User: The target is a DUF192 domain-containing protein from unclassified Bacillota. Its site mixes tyrosines and aliphatic side chains with charged groups, so a binder has to cover greasy surface while giving polar atoms partners in place of water. I start from a 66-residue minibinder.

Target: MIWSTLVKPYPLNIFLIDDRGLEYLVATKVMIATKEQDRMNGLIGIEELPSYYGMLLYPCNAIHMRGVKFPIDVVYMDMNMQVVRVVRHINPGLTDEGHKNAYYTLELPADTIGFNPISMRMVYK

Starting binder: MTKLERIEAKASKPVRLAVNILRAALSFDVEDGLITEEQKDEILIELIEEMKVDEKEMVKNGKNII

Predicted complex (target, then binder):
């Protein structure tokens, strides 16, 4: 079972909200990794991340793709959940140094982010 | 007031934002009978304590968390 060794996905809707108040839905099933072991494991052991699945990691300001088998989009946010950096379609085996002010990292299927999310804010419903 | 409520009342806005997301997720686990309300509170308290340390480290490095 792909999910038996990972944090389970929760039915939480994650949106990024722009300065006009427009909401962009980015996930509807979200794994949450706050414990160090869960953050270090990340998406390792998963064959793919289905559409509108995501993993929210905190505290987390950088990632590596070692052991991750598919590309992802990565959204880095500060402690106020404002987006400070996005990396689209990072391939397996690469590392991203993240952002010095990031505290939250949201990992999404590759190409989920088709807009400029910088300065948007994450909310959940 | 519960212990969590007293601790949360003194927590910063960033800490409360983080707690709210995890609380929402853990509430599903309580509904499913996987953890108790007390166990959920313990997990949330641990998160608050860890974030307090992180906030202090960020202040020492010249960052403000407000």
């Amino acid at each position: 079972m792909i999910w038996s060794t990972l944090v389970k996905p929760y039915p939480l809707n994650i949106f990024l909200i722009d300065d006009r108040g427009l909401e962009y839905l980015v996930a509807t099933k979200v794994m949450i990794a706050t414990k160090e072991q869960d953050r270090m494991n990340g998406l390792i052991g998963i064959e793919e991340l289905p559409s509108y699945y995501g993993m929210l990691l905190y505290p987390c300001n950088a990632i590596h793709m070692r052991g991750v088998k598919f590309p992802i989009d990565v959204v880095y946010m500060d402690m106020n959940m404002q987006v400070v950096r996005v990396v689209r379609h990072i391939n397996p085996g690469l590392t991203d140094e993240g952002h010095k002010n990031a505290y939250y990292t949201l990992e999404l299927p590759a190409d989920t982010i088709g807009f400029n999310p910088i300065s948007m804010r994450m909310v959940y419903k | 007031m519960t212990k969590l409520e007293r601790i949360e009342a003194k927590a910063s806005k960033p800490v409360r934002l983080a707690v709210n997301i995890l609380r929402a997720a853990l509430s599903f686990d309580v509904e499913d009978g996987l953890i108790t309300e007390e166990q959920k509170d313990e997990i949330l308290i641990e998160l608050i304590e860890e974030m307090k340390v992180d906030e202090k480290e960020m202040v020492k490095n010249g960052k403000n968390i407000i």

How do they meet?

Expert: Every structure and outcome here is computed, and none is confirmed by experiment. On the binder's second helix, Ile21 lies against target Leu56, Met81 and Tyr124, Phe28 covers target Tyr10 and Pro11, and Asp29 forms a salt bridge with target Lys8. The third helix reaches target Lys35, Tyr58, Met79 and Tyr103. This design is the reference until a candidate beats it.

User: Does Asn20Arg/Ile21Leu confer improved recognition of the target?

Expert: No; predicted recognition is unaffected, and the reference stays. The pose shifts, with binder Arg20 keeping the backbone hydrogen bond to target Tyr124 but no longer resting against it. Binder Leu21 retains target Leu56 and Tyr124 while losing Met81.

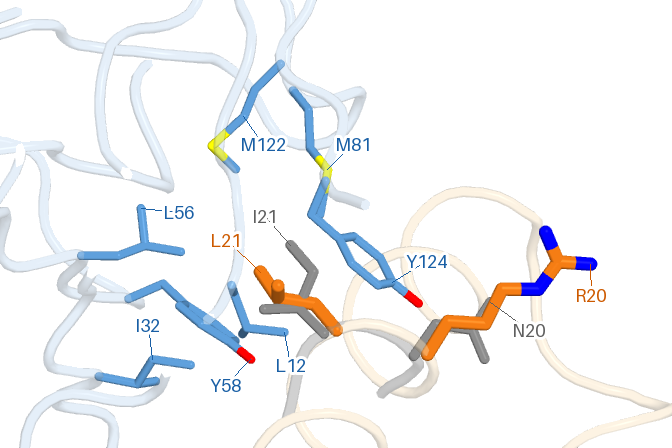
Asn20Arg/Ile21Leu, with old side chains in gray, new ones in orange, and target residues including Leu56, Met81 and Tyr124 in blue. Dashes in these pictures mark polar contacts in a single prediction; the text counts only contacts that most of the models share.

User: Does Pro14Phe/Leu17Asp leave binding unchanged?

Expert: Yes, predicted binding is essentially unchanged. On the second helix, Phe14 keeps proline's contact with target Met79 and adds Tyr103, while Asp17 only grazes target Met81, where leucine covered it and Asn80. A gain and a loss may cancel; neither replacement is kept.

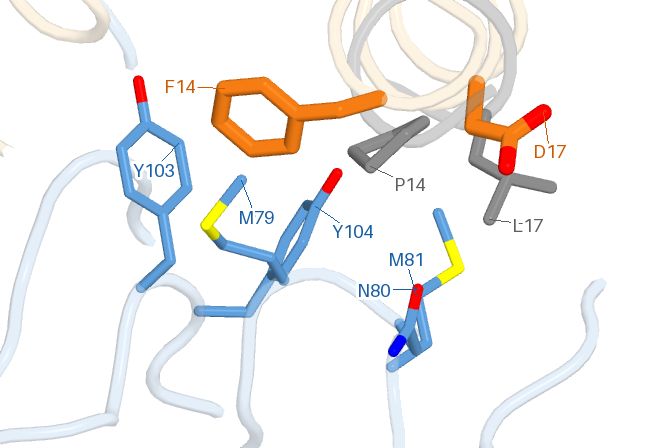
Pro14Phe/Leu17Asp beside target Met79, Asn80, Met81 and Tyr103.

User: Gain, loss or no change from Ile21Trp/Asp29Met?

Expert: A large predicted loss, with no reliable pose to interpret. Tryptophan may be too bulky for isoleucine's place by target Leu56, and methionine cannot reproduce aspartate's salt bridge to target Lys8 or its hydrogen bond to Tyr10. Either could be responsible.

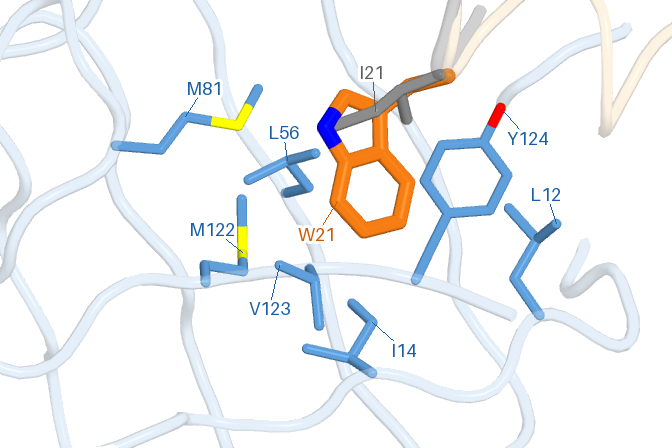
Ile21Trp with target Leu12, Leu56, Met81 and Tyr124.

User: Is the Ile65Tyr variant a stronger binder than the reference?

Expert: Yes, it is predicted to be stronger and becomes the reference. Ile65, in the binder's terminal loop, has no steady partner. Tyrosine hydrogen-bonds to target Arg39, lies against it and Cys60, and pairs backbones with target Ala62, probably anchoring the tail. The pose also shifts: binder Lys13 now hydrogen-bonds to target Asn80 and binder Pro14 meets target Tyr58 and Tyr103, while binder Leu47 leaves that Tyr58.

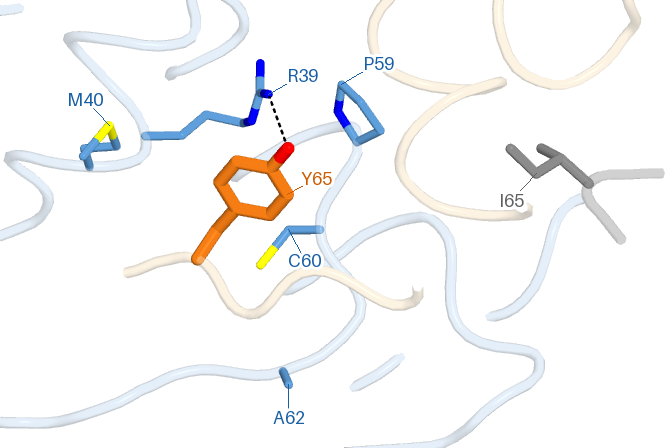
Ile65Tyr near target Arg39, Cys60 and Ala62, with the old binder laid onto the new pose.

User: What does Ala24Arg do to the binder's affinity for the target?

Expert: It sharply lowers predicted affinity. This second-helix alanine sits against target Tyr124. Arginine also reaches target Leu12, but the pose shifts and those new contacts of binder Lys13 and Pro14 disappear. The long, charged side chain may prevent the helix from seating as before.

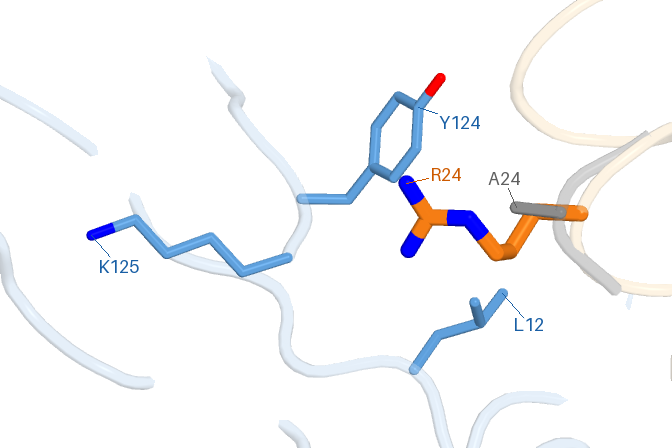
Ala24Arg beside target Leu12, Tyr124 and Lys125.

User: Does Glu55Ala/Ile66Ser confer improved recognition?

Expert: No, modelled recognition worsens. Glu55, on the binder's third helix, hydrogen-bonds to target Tyr58 and touches Pro59 and Tyr103; alanine holds none of them. In the tail, Ser66 adds hydrogen bonds to the target backbone but loses isoleucine's contact with target Met65. This candidate cannot separate the two effects.

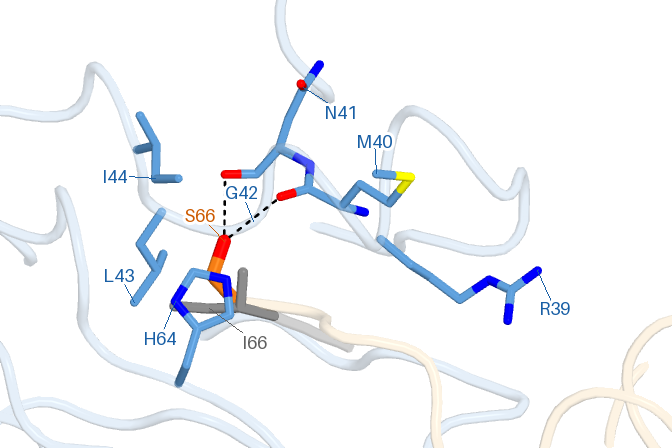
Ile66Ser among target Arg39, Met40, Asn41, Leu43 and His64.

User: Does Glu55Asn leave binding unchanged?

Expert: No, predicted binding goes down. Shorter and neutral, asparagine loses the hydrogen bond to target Tyr58 and finds no lasting partner. The pose shifts, and binder Pro14 leaves target Tyr58 and Tyr103, suggesting that glutamate helps position the neighboring helix too.

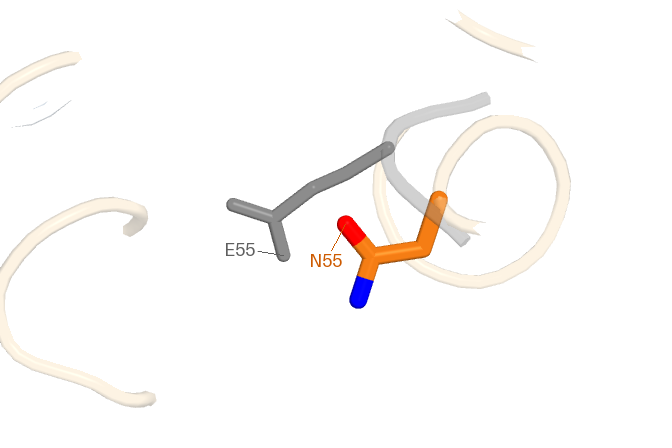
Glu55Asn, with the old binder laid onto the new pose and no target residue near enough to draw.

User: Gain, loss or no change from Leu22Met/Tyr65Arg?

Expert: A predicted loss. On the second helix, Met22 keeps target Thr34 but loses Ile32. In a shifted pose, binder Arg65 gives up all of tyrosine's contacts. Its positive charge may be unwelcome near target Arg39, although neither replacement is isolated here.

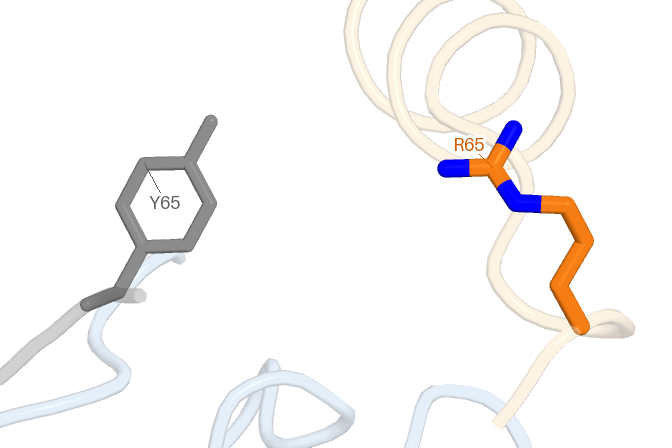
Tyr65Arg, with the old binder laid onto the new pose and no target residue within drawing range.

User: Is the Val15Ile variant a stronger binder than the reference?

Expert: No, it is predicted to be equivalent, so valine stays. This second-helix position trades a backbone hydrogen bond to target Tyr58 for nonpolar contact with the same residue. Binder Glu46 also loses its salt bridge to target Lys35, with no evident net cost.

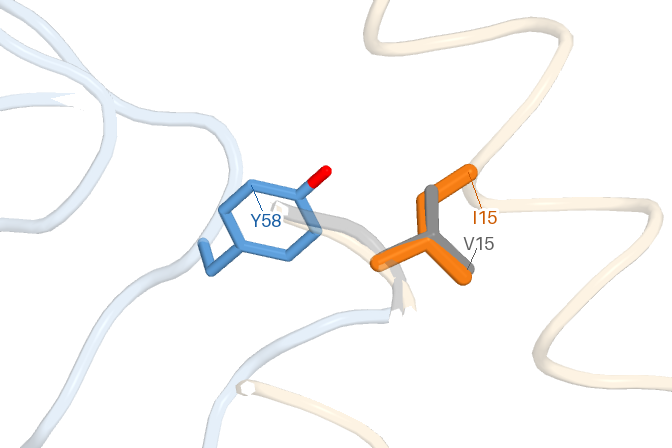
Val15Ile beside target Tyr58.

User: What does Ile21Leu/Ile66Gly do to affinity?

Expert: It lowers the expected affinity. Binder Leu21 loses target Met81. Binder Gly66 keeps backbone pairing with target Arg39 but loses that with Met40, along with isoleucine's contacts to target His64 and Met65. Since Leu21 is tolerated in an earlier pair, the flexible glycine is the likelier cause, though that is unproven.

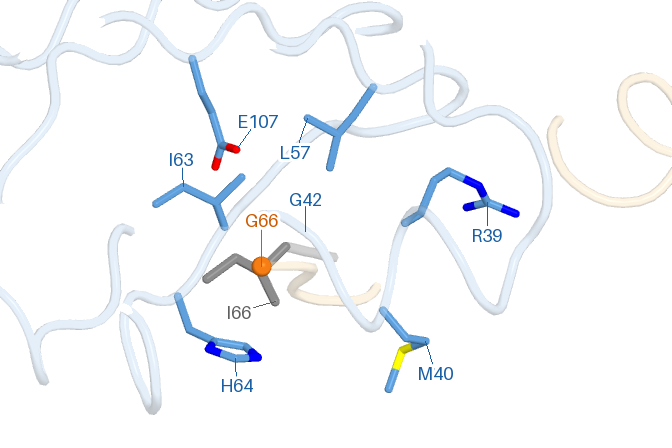
Ile66Gly near target Arg39, Met40 and His64.

User: Does Ile21Val confer improved recognition?

Expert: No; computed recognition is about the same. Binder Ile21 touches target Ile32, Leu56, Met81 and Tyr124, whereas valine reaches only the tyrosine. The contacts do not explain why so much can be surrendered so cheaply. Isoleucine stays.

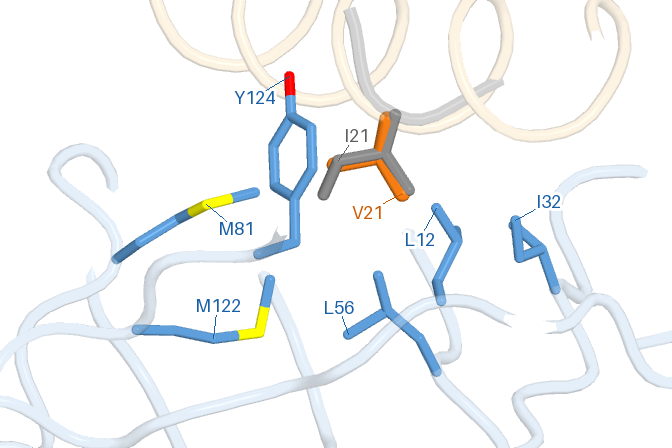
Ile21Val with target Ile32, Leu56, Met81 and Tyr124.

User: Does Leu34Ile/Leu47Phe leave binding unchanged?

Expert: No, predicted binding falls steeply. Binder loop position 34 only brushes target Lys8 either way. On the third helix, Phe47 exchanges leucine's contact with target Lys35 for Thr34 and Tyr58, while binder Pro14 loses target Tyr58 and Tyr103. The ring may disturb the seating around target Tyr58, but it is not tested alone.

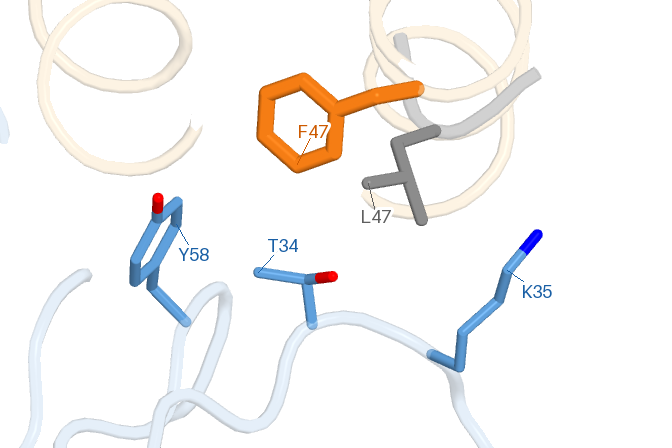
Leu47Phe beside target Thr34, Lys35 and Tyr58.

User: Gain, loss or no change from Lys13Thr/Phe28Met?

Expert: No change is predicted, and neither is kept. Binder Thr13 lacks lysine's hydrogen bond to target Asn80, while binder Met28 covers target Tyr10, Pro11 and Leu12 as phenylalanine does. That bond seems dispensable in this pairing, and the patch appears to accept a nonaromatic hydrophobic group.

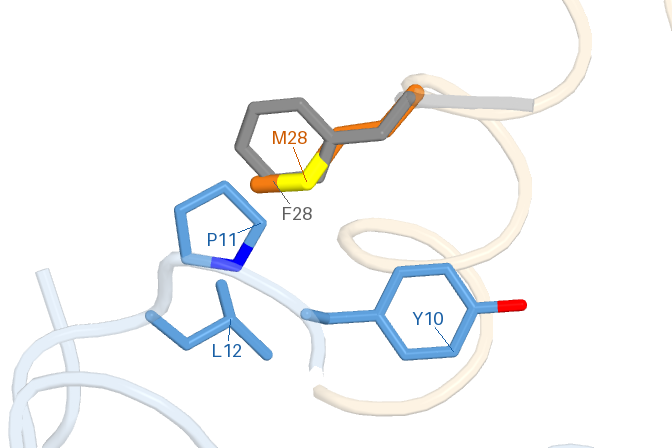
Phe28Met against target Tyr10, Pro11 and Leu12.

User: Is the Glu55Gln variant a stronger binder than the reference?

Expert: No, it is predicted to be weaker. Glutamine nearly matches glutamate in size, yet loses the hydrogen bond to target Tyr58 and merely skims Met79. Together with the alanine and asparagine candidates, this suggests that the carboxylate matters, plausibly as a better acceptor for the tyrosine hydroxyl.

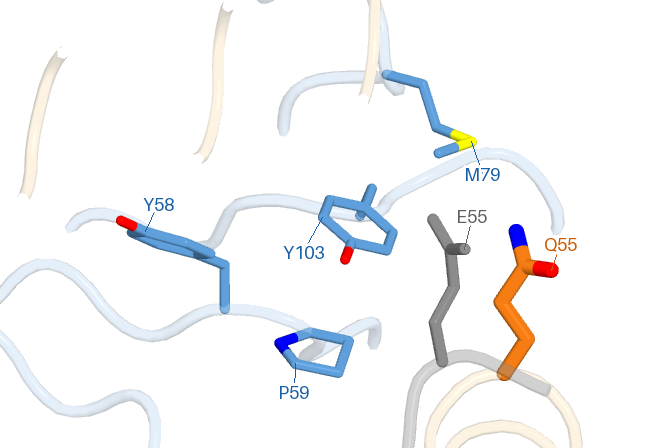
Glu55Gln with target Tyr58, Pro59, Met79 and Tyr103.

User: What does Asn20Arg/Ile21Leu do to affinity on the present reference?

Expert: Nothing meaningful; predicted affinity holds steady. Binder Arg20 preserves the backbone hydrogen bond to target Tyr124, and binder Leu21 again loses target Met81 while keeping its other neighbors. The pair is tolerated with either tail and is not carried forward.

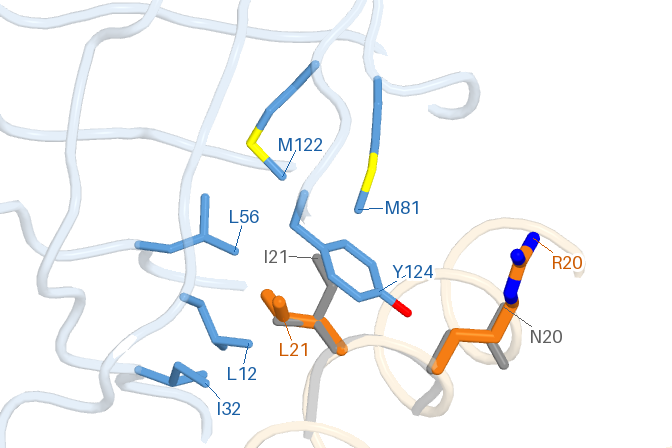
Asn20Arg/Ile21Leu near target Ile32, Leu56, Met81 and Tyr124.

User: Does Met58Phe/Ile66Tyr confer improved recognition?

Expert: Yes, predicted recognition improves, and this becomes the reference. On the third helix, Phe58 meets the same target residues as methionine: Pro59, Cys60, Asn61 and Tyr103. Binder Tyr66 leaves isoleucine's place by target His64 and Met65, hydrogen-bonds to target Glu36, lies against Arg39, Met40 and Cys60, and pairs backbones with Ala62. It largely takes over the site of binder Tyr65, which now rests by target Ala62, Thr95 and Glu97. The rearranged tail may explain the gain, but Phe58 could contribute too.

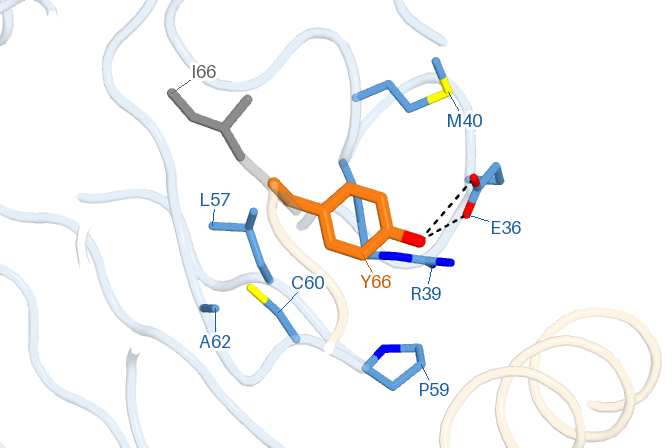
Ile66Tyr among target Glu36, Arg39, Met40, Cys60 and Ala62.

User: Does Asn20Gln leave binding unchanged?

Expert: Yes, modelled binding is about the same, so asparagine stays. Glutamine keeps the backbone hydrogen bond to target Tyr124 and also leans on that residue. Asparagine, arginine and glutamine all support this bond, which may explain the position's tolerance.

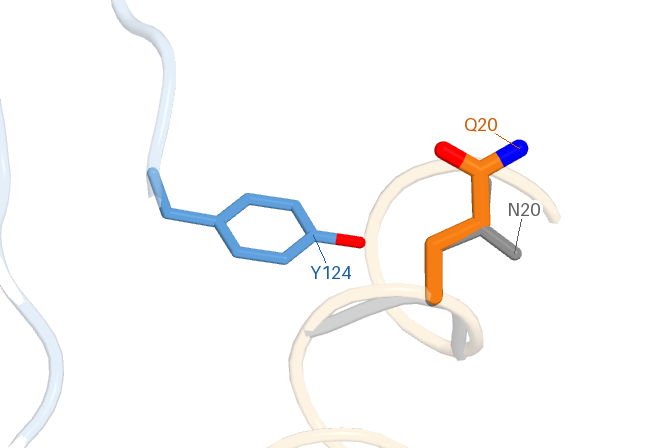
Asn20Gln beside target Tyr124.

User: Gain, loss or no change from Tyr65Ile?

Expert: No predicted change, and tyrosine stays. Isoleucine keeps target Ala62 and trades Thr95 and Glu97 for Ile63 and His64. Undoing the earlier gain probably costs little because binder Tyr66 now occupies the site by target Arg39. Binder Glu55 also loses its hydrogen bond to target Tyr58, so that bond may matter less with this tail.

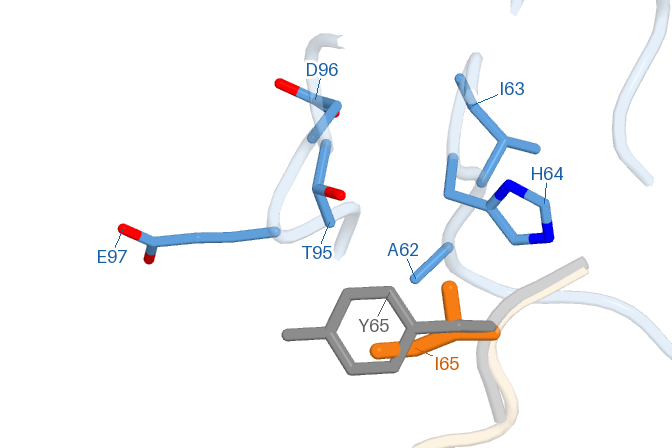
Tyr65Ile with target Ala62, Ile63, His64, Thr95 and Glu97.

User: What does Glu46Gln do to affinity?

Expert: Nothing meaningful; expected affinity holds steady, and the reference stands. This third-helix glutamate has only a glancing contact with target Lys35, and glutamine has no steady one, so there is apparently little to lose.

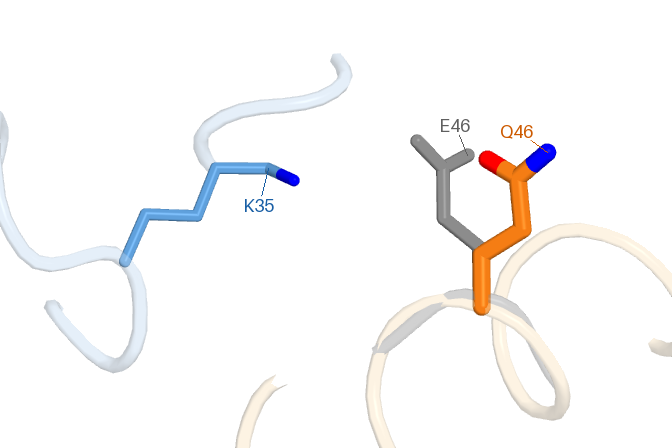
Glu46Gln near target Lys35.

User: Which design is best overall?

Expert: The one carrying Met58Phe/Ile65Tyr/Ile66Tyr. It is predicted to bind far better than the start, with a confidently modelled interface.

Final binder: MTKLERIEAKASKPVRLAVNILRAALSFDVEDGLITEEQKDEILIELIEEMKVDEKEFVKNGKNYY

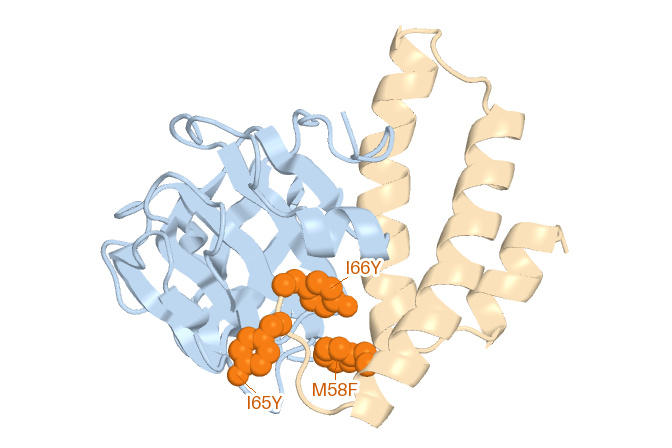
The final complex, with the target in pale blue, the binder in pale orange, and side chains that differ from the start as orange spheres.

User: What does this target want from a binder?

Expert: The predictions favor a tail that places a tyrosine against target Arg39 and Cys60 and pairs backbones with target Ala62. Both improvements share this feature, supplied by binder position 65 in one and by 66, alongside Phe58, in the other.

On the binder's third helix, they favor glutamate at 55, facing target Tyr58, over either amide. The second helix presents hydrophobic side chains at 21 and 28, where valine or leucine and methionine, respectively, are tolerated, and the best design keeps a small Ala24 and an Asp29 paired with target Lys8. Binder positions 15, 20 and 46 accept the replacements tried.

The predictions argue against arginine at binder position 24. They also cast doubt on binder Trp21, Met29, Phe47, Ala55, Arg65, and serine or glycine at 66, although each of those appears only alongside another replacement.